# Nanobody mutations at the surface of a Cytophagales methyltransferase

## Target and site

The target was a type 11 methyltransferase from Cytophagales, possibly a single domain of the protein. Its site consisted of several loops together with neighbouring helix and strand residues, and the binder was a nanobody (VHH) of 118 residues.

Target sequence: MEISKAAELIRFNFPDEIQLWADLGCGSGTFTYALATHLSANSTIYAMDLTSNQLVDSYANVSIEFIQSDFTSGIQLLPELHGVLMANSLHFMEDKRVFLSQLKMKLTSGRRQLLLVEYDTDNGNAWVPFPVSYSSLQKLMAIVGCIKLEKIGEMPSAYQGSMYAALISF

Starting nanobody: EVQLQASGGGLVQPGGSLRLSCAASGITFSSYFMSWYRQAPGKQREVVATINGRGTTWYQDSVEGRFTISRDMAKNTVYLQMNSLKPEDTAVYFCNAKDEDDLDLEYWGQGTQVTVSS

Computed backbone of the complex, before any changes:
């Protein structure tokens, strides 16, 4: 996916202030860079992945700090955050409730936002083992608790119909 | 440009073994699901085994325990070790790469024929 397409999928009214965000399960950094295009200059993204990846240290005047770690335990190493991005990474977790409750506690600054990108399906397979449709996400967030959940973007996918972006405020 | 070159097919007796290879260029394995698919005559193409950028594997039930997907990061090559082959494994085998962030972005290798017959 091109960075510009990823950036459009996750677009919303980002805060004007300097932000601290994490990208959990950042992969090659496509969504890390997409997020960077939206954050205010001098913001920081902590990009976390299990594999060793070569991300640039700065993109669109946003600092990027890569951390090689399992994000399920590694989130405890991070400072208090304004937001978290999880693009195509939440679907690798079978038990999402416990993790999302821990993540919620890490979001203590600003608007306390979680930005998700997932396929809109509940049918698992080799590539998306524990999917979460938008409808299932609504049920999940009712258990975890949030102030607001909204779908902010959607794009067609031949794989499973569509990919959605959801914004969660705690 | 992404290119996938599959090789290693052939004719083998039931119970025999083959090792398929897929040499890749233009991609970095850490960002892709690498998969083997097969297509028997008159049937739809089906995924047989997948390995993700972190090395986690998945297998179709009919081949689990008999087939092993692996990769050599230095050679940028994915393998399918096929043991205890059955006539039902006869198919054209294809190497596939899917972007971990966008499963619609995928590349296919040319097929290699595997025939299991006495």
């Amino acid at each position: 996916m091109e960075i510009s397409k990823a950036a459009e999928l996750i677009r919303f009214n980002f805060p004007d202030e300097i932000q601290l965000w994490a990208d959990l399960g950042c992969g090659s950094g496509t969504f890390t860079y997409a997020l960077a295009t939206h954050l205010s200059a001098n913001s920081t993204i902590y990009a976390m992945d299990l594999t060793s990846n070569q991300l640039v240290d700065s993109y669109a005047n946003v600092s990027i700090e890569f951390i090689q770690s399992d994000f399920t335990s590694g989130i405890q190493l991070l400072p208090e955050l304004h937001g978290v991005l999880m693009a195509n990474s939440l679907h690798f977790m079978e038990d999402k409730r416990v993790f999302l409750s821990q993540l919620k506690m890490k979001l203590t600054s600003g608007r306390r936002q979680l930005l998700l990108v997932e396929y809109d399906t509940d049918n698992g397979n080799a590539w998306v083992p524990f999917p979460v449709s938008y409808s299932s996400l609504q049920k999940l967030m009712a258990i975890v608790g949030c102030i607001k959940l909204e779908k902010i973007g959607e794009m067609p996918s031949a794989y499973q119909g569509s990919m959605y972006a959801a914004l969660i405020s705690f | 440009e992404v290119q996938l070159q599959a090789s290693g097919g052939g004719l083998v007796q039931p119970g025999g073994s083959l090792r398929l290879s897929c040499a890749a260029s233009g991609i970095t394995f850490s960002s892709y699901f690498m998969s083997w698919y097969r297509q028997a005559p008159g049937k739809q193409r089906e995924v047989v085994a997948t390995i993700n950028g972190r090395g986690t594997t998945w297998y179709q039930d009919s081949v689990e325990g008999r087939f092993t997907i692996s990769r050599d990061m230095a050679k940028n090559t994915v393998y399918l070790q096929m043991n205890s082959l059955k006539p039902e494994d006869t198919a054209v085998y294809f190497c596939n790469a899917k972007d971990e962030d966008d499963l619609d972005l995928e590349y296919w290798g040319q097929g290699t024929q595997v025939t299991v017959s006495s």

All structures and outcomes described here were computed, and none was measured experimentally. Residues are numbered sequentially along each chain, without an antibody numbering scheme.

In the starting complex, target W127 lay among binder F33 and S35 of CDR1, Y37 and V47 of the framework, and K98 and L103 of CDR3. CDR2 reached target D49, L50 and T51, while CDR3 also met the target's N-terminus, F31, N88, Y119 and the stretch from S157 to Y159. Each variant was made from the best design so far, termed the template, and compared with it.

## CDR contacts across the site

The D101F mutation replaced a CDR3 aspartate that rested against target F31 and hydrogen-bonded through its backbone to target N88. Predicted affinity stood below that of the template, which was retained. No reliable pose was obtained, so it was unclear whether the lost charge or the added bulk was responsible in this background.

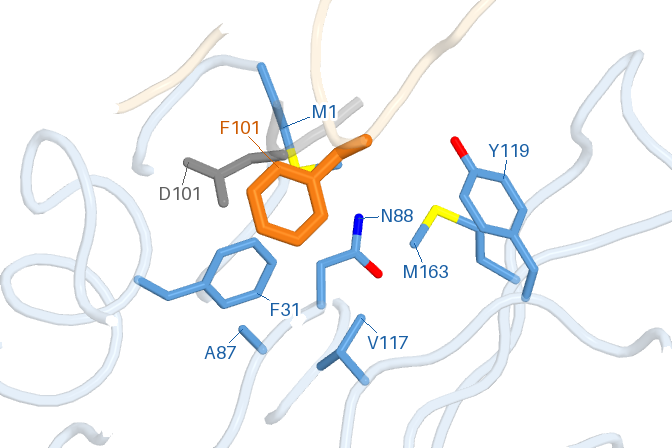
Binder D101F is shown with the old side chain in gray, the new one in orange and target residues, including F31, A87 and N88, in blue. Here and below, any dashes link polar atoms that lie close in one sampled model; the text counts only contacts that most of the models share.

S31Y/F33Y placed two tyrosines in CDR1, where S31 had only grazed target S28 and F33 had lain against target F92 and W127. The variant was expected to grip the target more loosely than the template did and was set aside. It could not be placed on the target with confidence, and this comparison alone could not assign the loss to either mutation.

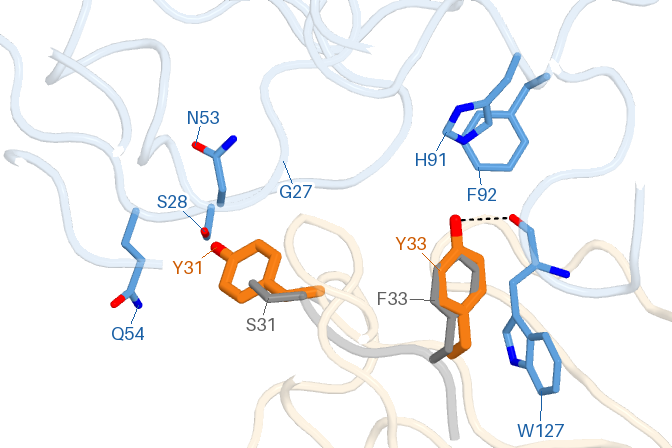
Binder S31Y/F33Y is shown with target S28, N53, F92 and W127.

In CDR2, R54V shortened an arginine that formed a salt bridge with target D49 and lay along target L50 and T51. The predicted effect on binding was a loss. The new contacts were uncertain, but valine has neither the charge nor the reach to pair with D49, which probably contributed.

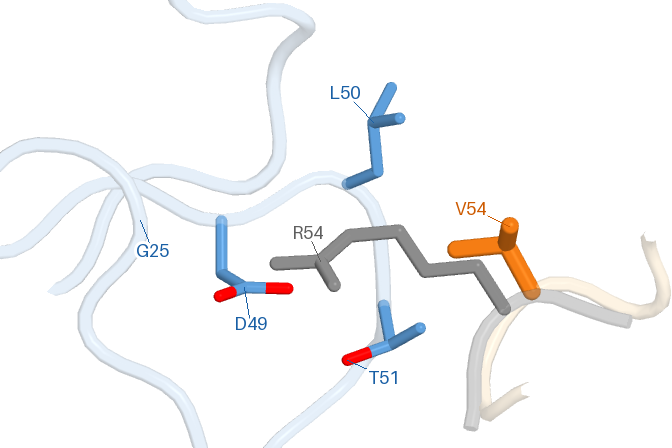
Binder R54V is shown beside target D49, L50 and T51.

D102Y put an aromatic ring in place of a CDR3 aspartate that touched target M1. Weaker binding was computed, and the template stayed unchanged. No dependable structure emerged, although the result suggested that this position preferred a small or acidic side chain.

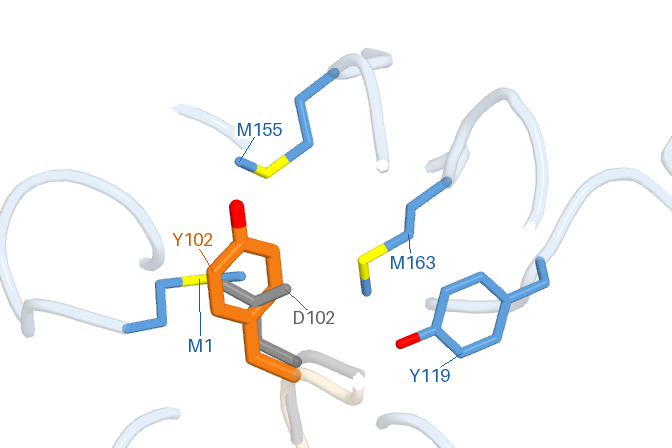
Binder D102Y is shown with target M1, Y119, M155 and M163.

R54K exchanged the CDR2 arginine paired with target D49 for another basic residue. This variant was predicted to be a weaker binder than the template, and its placement was unresolved. Taken with R54V, it implied that positive charge alone was insufficient. Arginine's longer reach and flat guanidinium group, which can engage both oxygens of a carboxylate, may have suited D49 better.

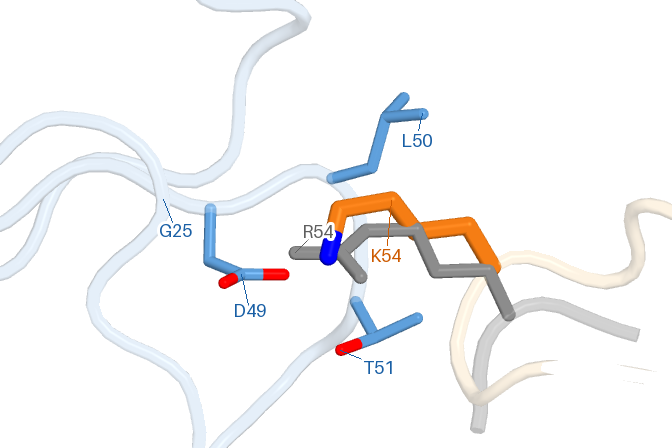
Binder R54K is shown beside target D49, L50 and T51.

W58F reduced the size of a CDR2 aromatic residue that sat against target A126. The variant's predicted affinity decreased, leaving the starting design as the template. There was no trustworthy pose to inspect, but the smaller ring may have covered this target loop less well.

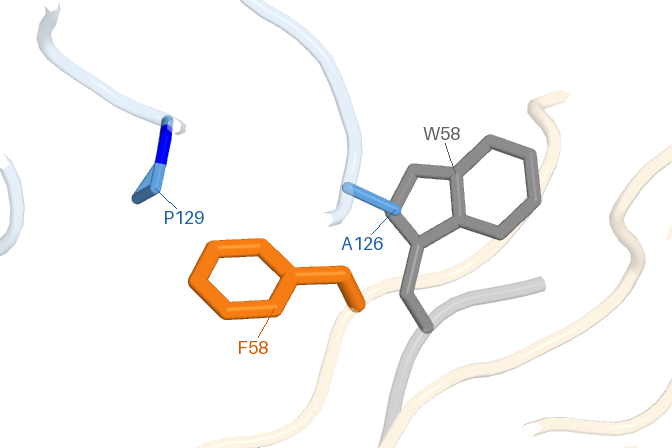
Binder W58F is shown with target A126 and P129.

## Around target F92 and S28

F33Y, now made alone, added a hydroxyl to the CDR1 ring that contacted target F92 and W127. Modelled affinity stood above that of the template, and this variant became the new template.

The tyrosine kept the same packing partners, while hydrogen bonds appeared elsewhere: from binder S31 to target S28, from binder D99 to the backbone of target M1, and from binder E100 to the backbone of target S28. The local contacts did not explain the gain, which may have reflected a subtle reseating of the loops. The result also pointed to S31Y as the harmful part of the earlier pair.

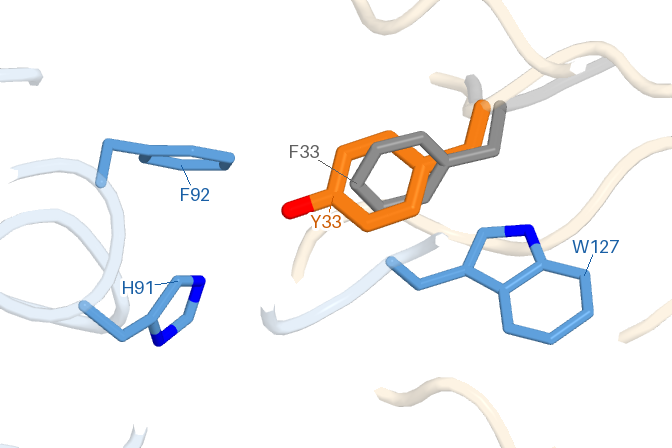
Binder F33Y is shown with target H91, F92 and W127.

N52T introduced a branched side chain at a CDR2 position that leaned on target F92. The variant was expected to hold the target about as tightly as the template did and was not carried forward. Threonine also touched F92, suggesting that either small polar residue could supply this contact.

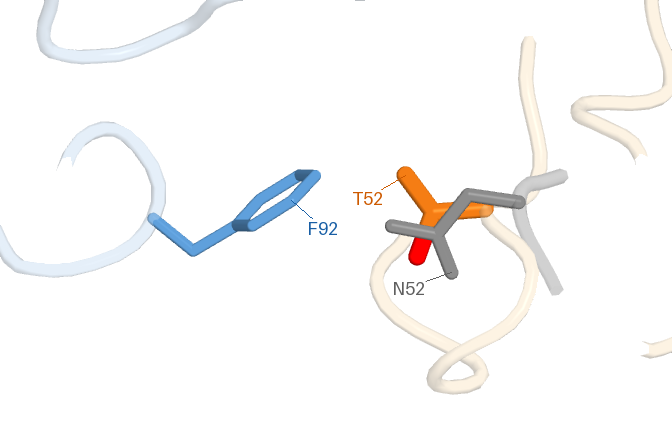
Binder N52T is shown next to target F92.

S31T added a methyl group to the CDR1 serine that now hydrogen-bonded to target S28. The prediction was a loss of binding, so serine was kept. The complex could not be modelled reliably. As with S31Y, a larger side chain may have crowded the target loop or disturbed the local polar contacts.

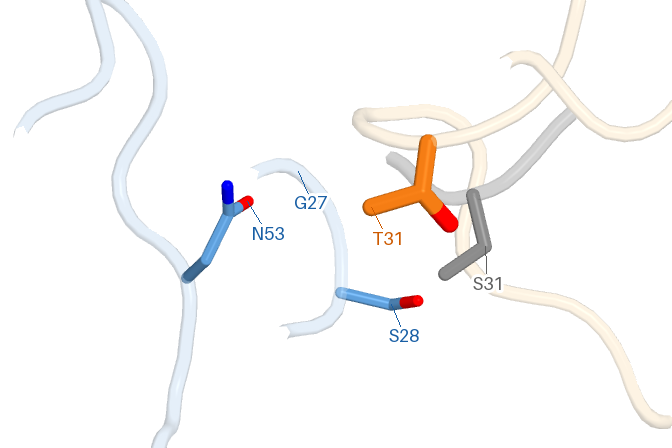
Binder S31T is shown with target G27, S28 and N53.

## The target segment from G27 to F31

S30V/D101F altered CDR1 and CDR3 together. Binder S30 had hydrogen-bonded to target N53. Binder D101 had hydrogen-bonded to target T30, touched target F31 and made a backbone hydrogen bond to target N88. Tighter binding was computed, and both mutations joined F33Y in the template.

Binder V30 rested on target S28, while F101 settled among target M1, T30, F31, A87 and N88. Burial of the ring against this partly nonpolar surface was a plausible source of the gain. However, D101F alone had been unfavorable in the starting design, so any benefit apparently depended on Y33, on the change at position 30, or on both.

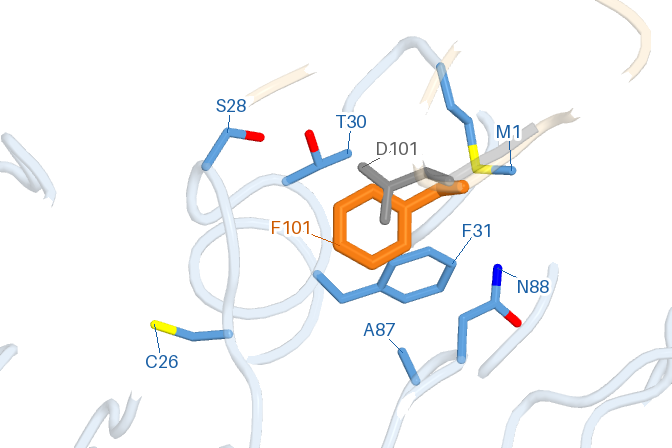
Binder D101F is shown among target M1, T30, F31, A87 and N88.

E100P replaced a CDR3 glutamate that lay against target G27, hydrogen-bonded to the side chain and backbone of target S28, and used its own backbone to bond to target N88. The variant was predicted to be a far weaker binder than the template and was discarded. No credible pose was found. Proline cannot make the glutamate's side-chain hydrogen bonds, and its ring, which removes the backbone NH and restricts rotation, may also have distorted CDR3.

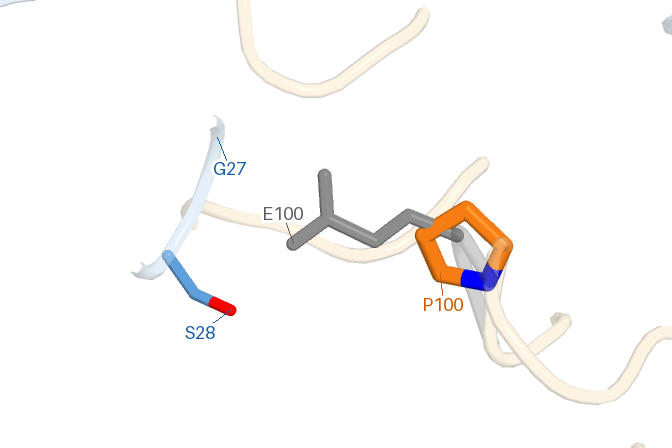
Binder E100P is overlaid on the template's pose beside target G27 and S28.

V30G removed the CDR1 side chain that rested on target S28. Predicted affinity was essentially maintained, and the template kept its valine. Glycine made no persistent contact with the target, so the valine's packing appeared dispensable. This was consistent with a larger role for F101 in S30V/D101F, although a benefit from removing the serine could not be excluded.

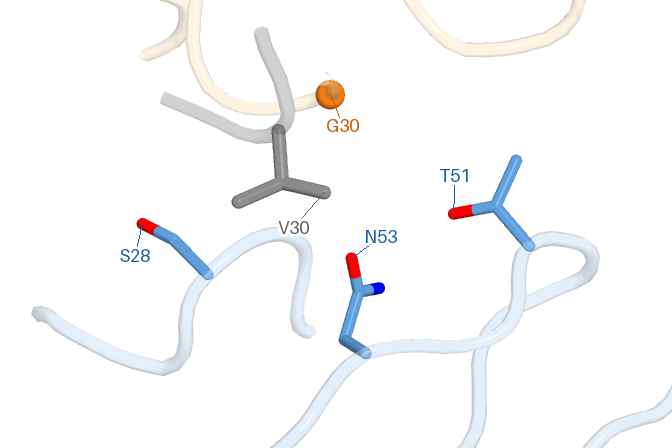
Binder V30G is shown with target S28, T51 and N53.

## Target W127 and the N-terminus

Y33F restored the original phenylalanine at the CDR1 position that, in this template, lay against target W127. Computed affinity stood far below that of the template, and tyrosine was retained. The variant's pose was too uncertain to interpret. Because only the hydroxyl had been removed, that group appeared important to the binding arrangement, even though packing alone did not reveal why.

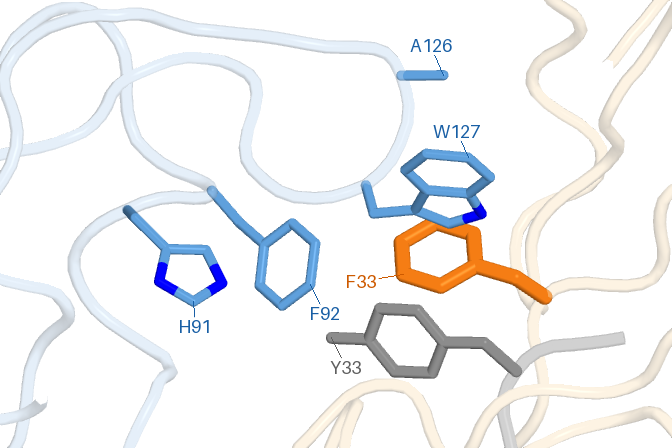
Binder Y33F is shown with target H91, F92, A126 and W127.

S35D introduced a carboxylate in place of the CDR1 serine that hydrogen-bonded to target W127. The variant was expected to grip the target far more tightly than the template did, and it was adopted as the template.

Binder D35 kept the hydrogen bond and also packed against W127. Elsewhere, binder Y33 gained a hydrogen bond to the W127 backbone and binder R54 gained contact with target T51, while the backbone of binder G53 lost its hydrogen bond to T51. Aspartate probably offered a stronger acceptor for the indole NH and fitted the space around the tryptophan more closely.

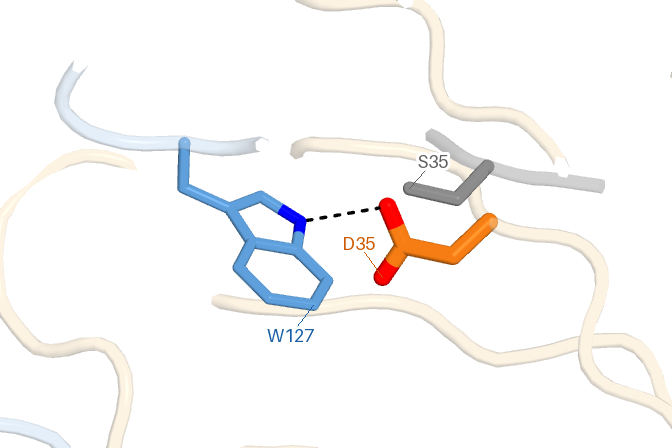
Binder S35D is shown next to target W127.

D102R reversed the charge of the CDR3 aspartate that touched target M1 and, in this template, formed a salt bridge with target K5. The predicted effect was a large loss of binding, and the mutation was dropped.

The arginine contacted target M1 and M155 but brought its positive charge close to K5. Backbone hydrogen bonds formed from binder G53 to target T51 and from binder F101 to target Y119, while binder R54 lost its contact with T51. The exchange of attraction for repulsion probably outweighed the new contacts. Together with D102Y, this supported a preference for an acidic residue here.

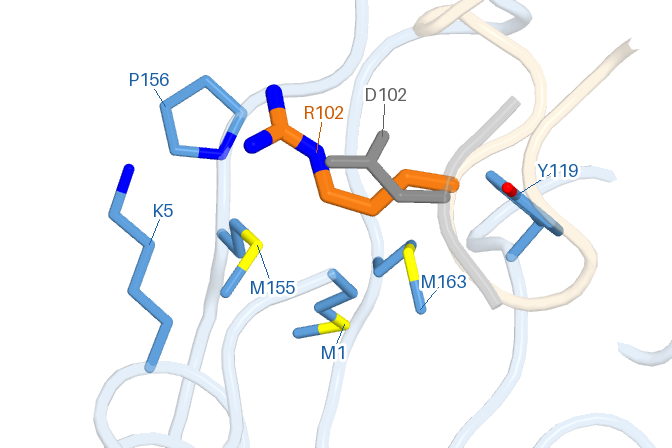
Binder D102R is shown with target M1, K5, Y119 and M155.

## The interface as a whole

The best design overall carried S30V/F33Y/S35D/D101F. It was predicted to bind far better than the starting nanobody, and its interface was modelled with confidence.

Final nanobody: EVQLQASGGGLVQPGGSLRLSCAASGITFVSYYMDWYRQAPGKQREVVATINGRGTTWYQDSVEGRFTISRDMAKNTVYLQMNSLKPEDTAVYFCNAKDEFDLDLEYWGQGTQVTVSS

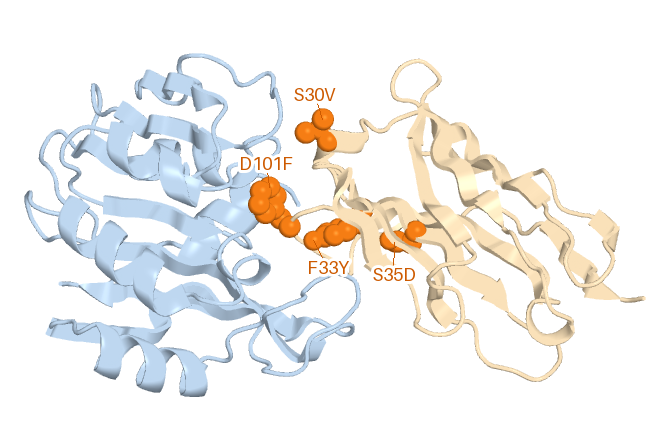
The final complex is shown with the target in pale blue, the binder in pale orange and the side chains that differ from the start as orange spheres.

The predictions favored a binder that enclosed target W127 and also met its polar groups, with an aspartate at binder position 35 bonding to the side chain and a tyrosine at 33 bonding to the backbone. Binder Y37, V47, T50, K98 and L103 completed this enclosure but were not varied. In CDR2, arginine was preferred at 54, opposite target D49, and tryptophan at 58, against target A126.

In CDR3, the predictions favored glutamate at 100 for hydrogen bonding to target S28 and aspartate at 102 near target K5. Phenylalanine at 101 suited the surface around target F31 and A87, but only in designs that also carried Y33 and had lost S30. Binder positions 30 and 52 were more permissive, accepting valine or glycine and asparagine or threonine, respectively.

The changes to avoid, according to the predictions, were enlarging binder S31, removing the hydroxyl of Y33, shortening R54 or W58, placing proline at 100, and putting an aromatic or, especially, a positively charged side chain at 102.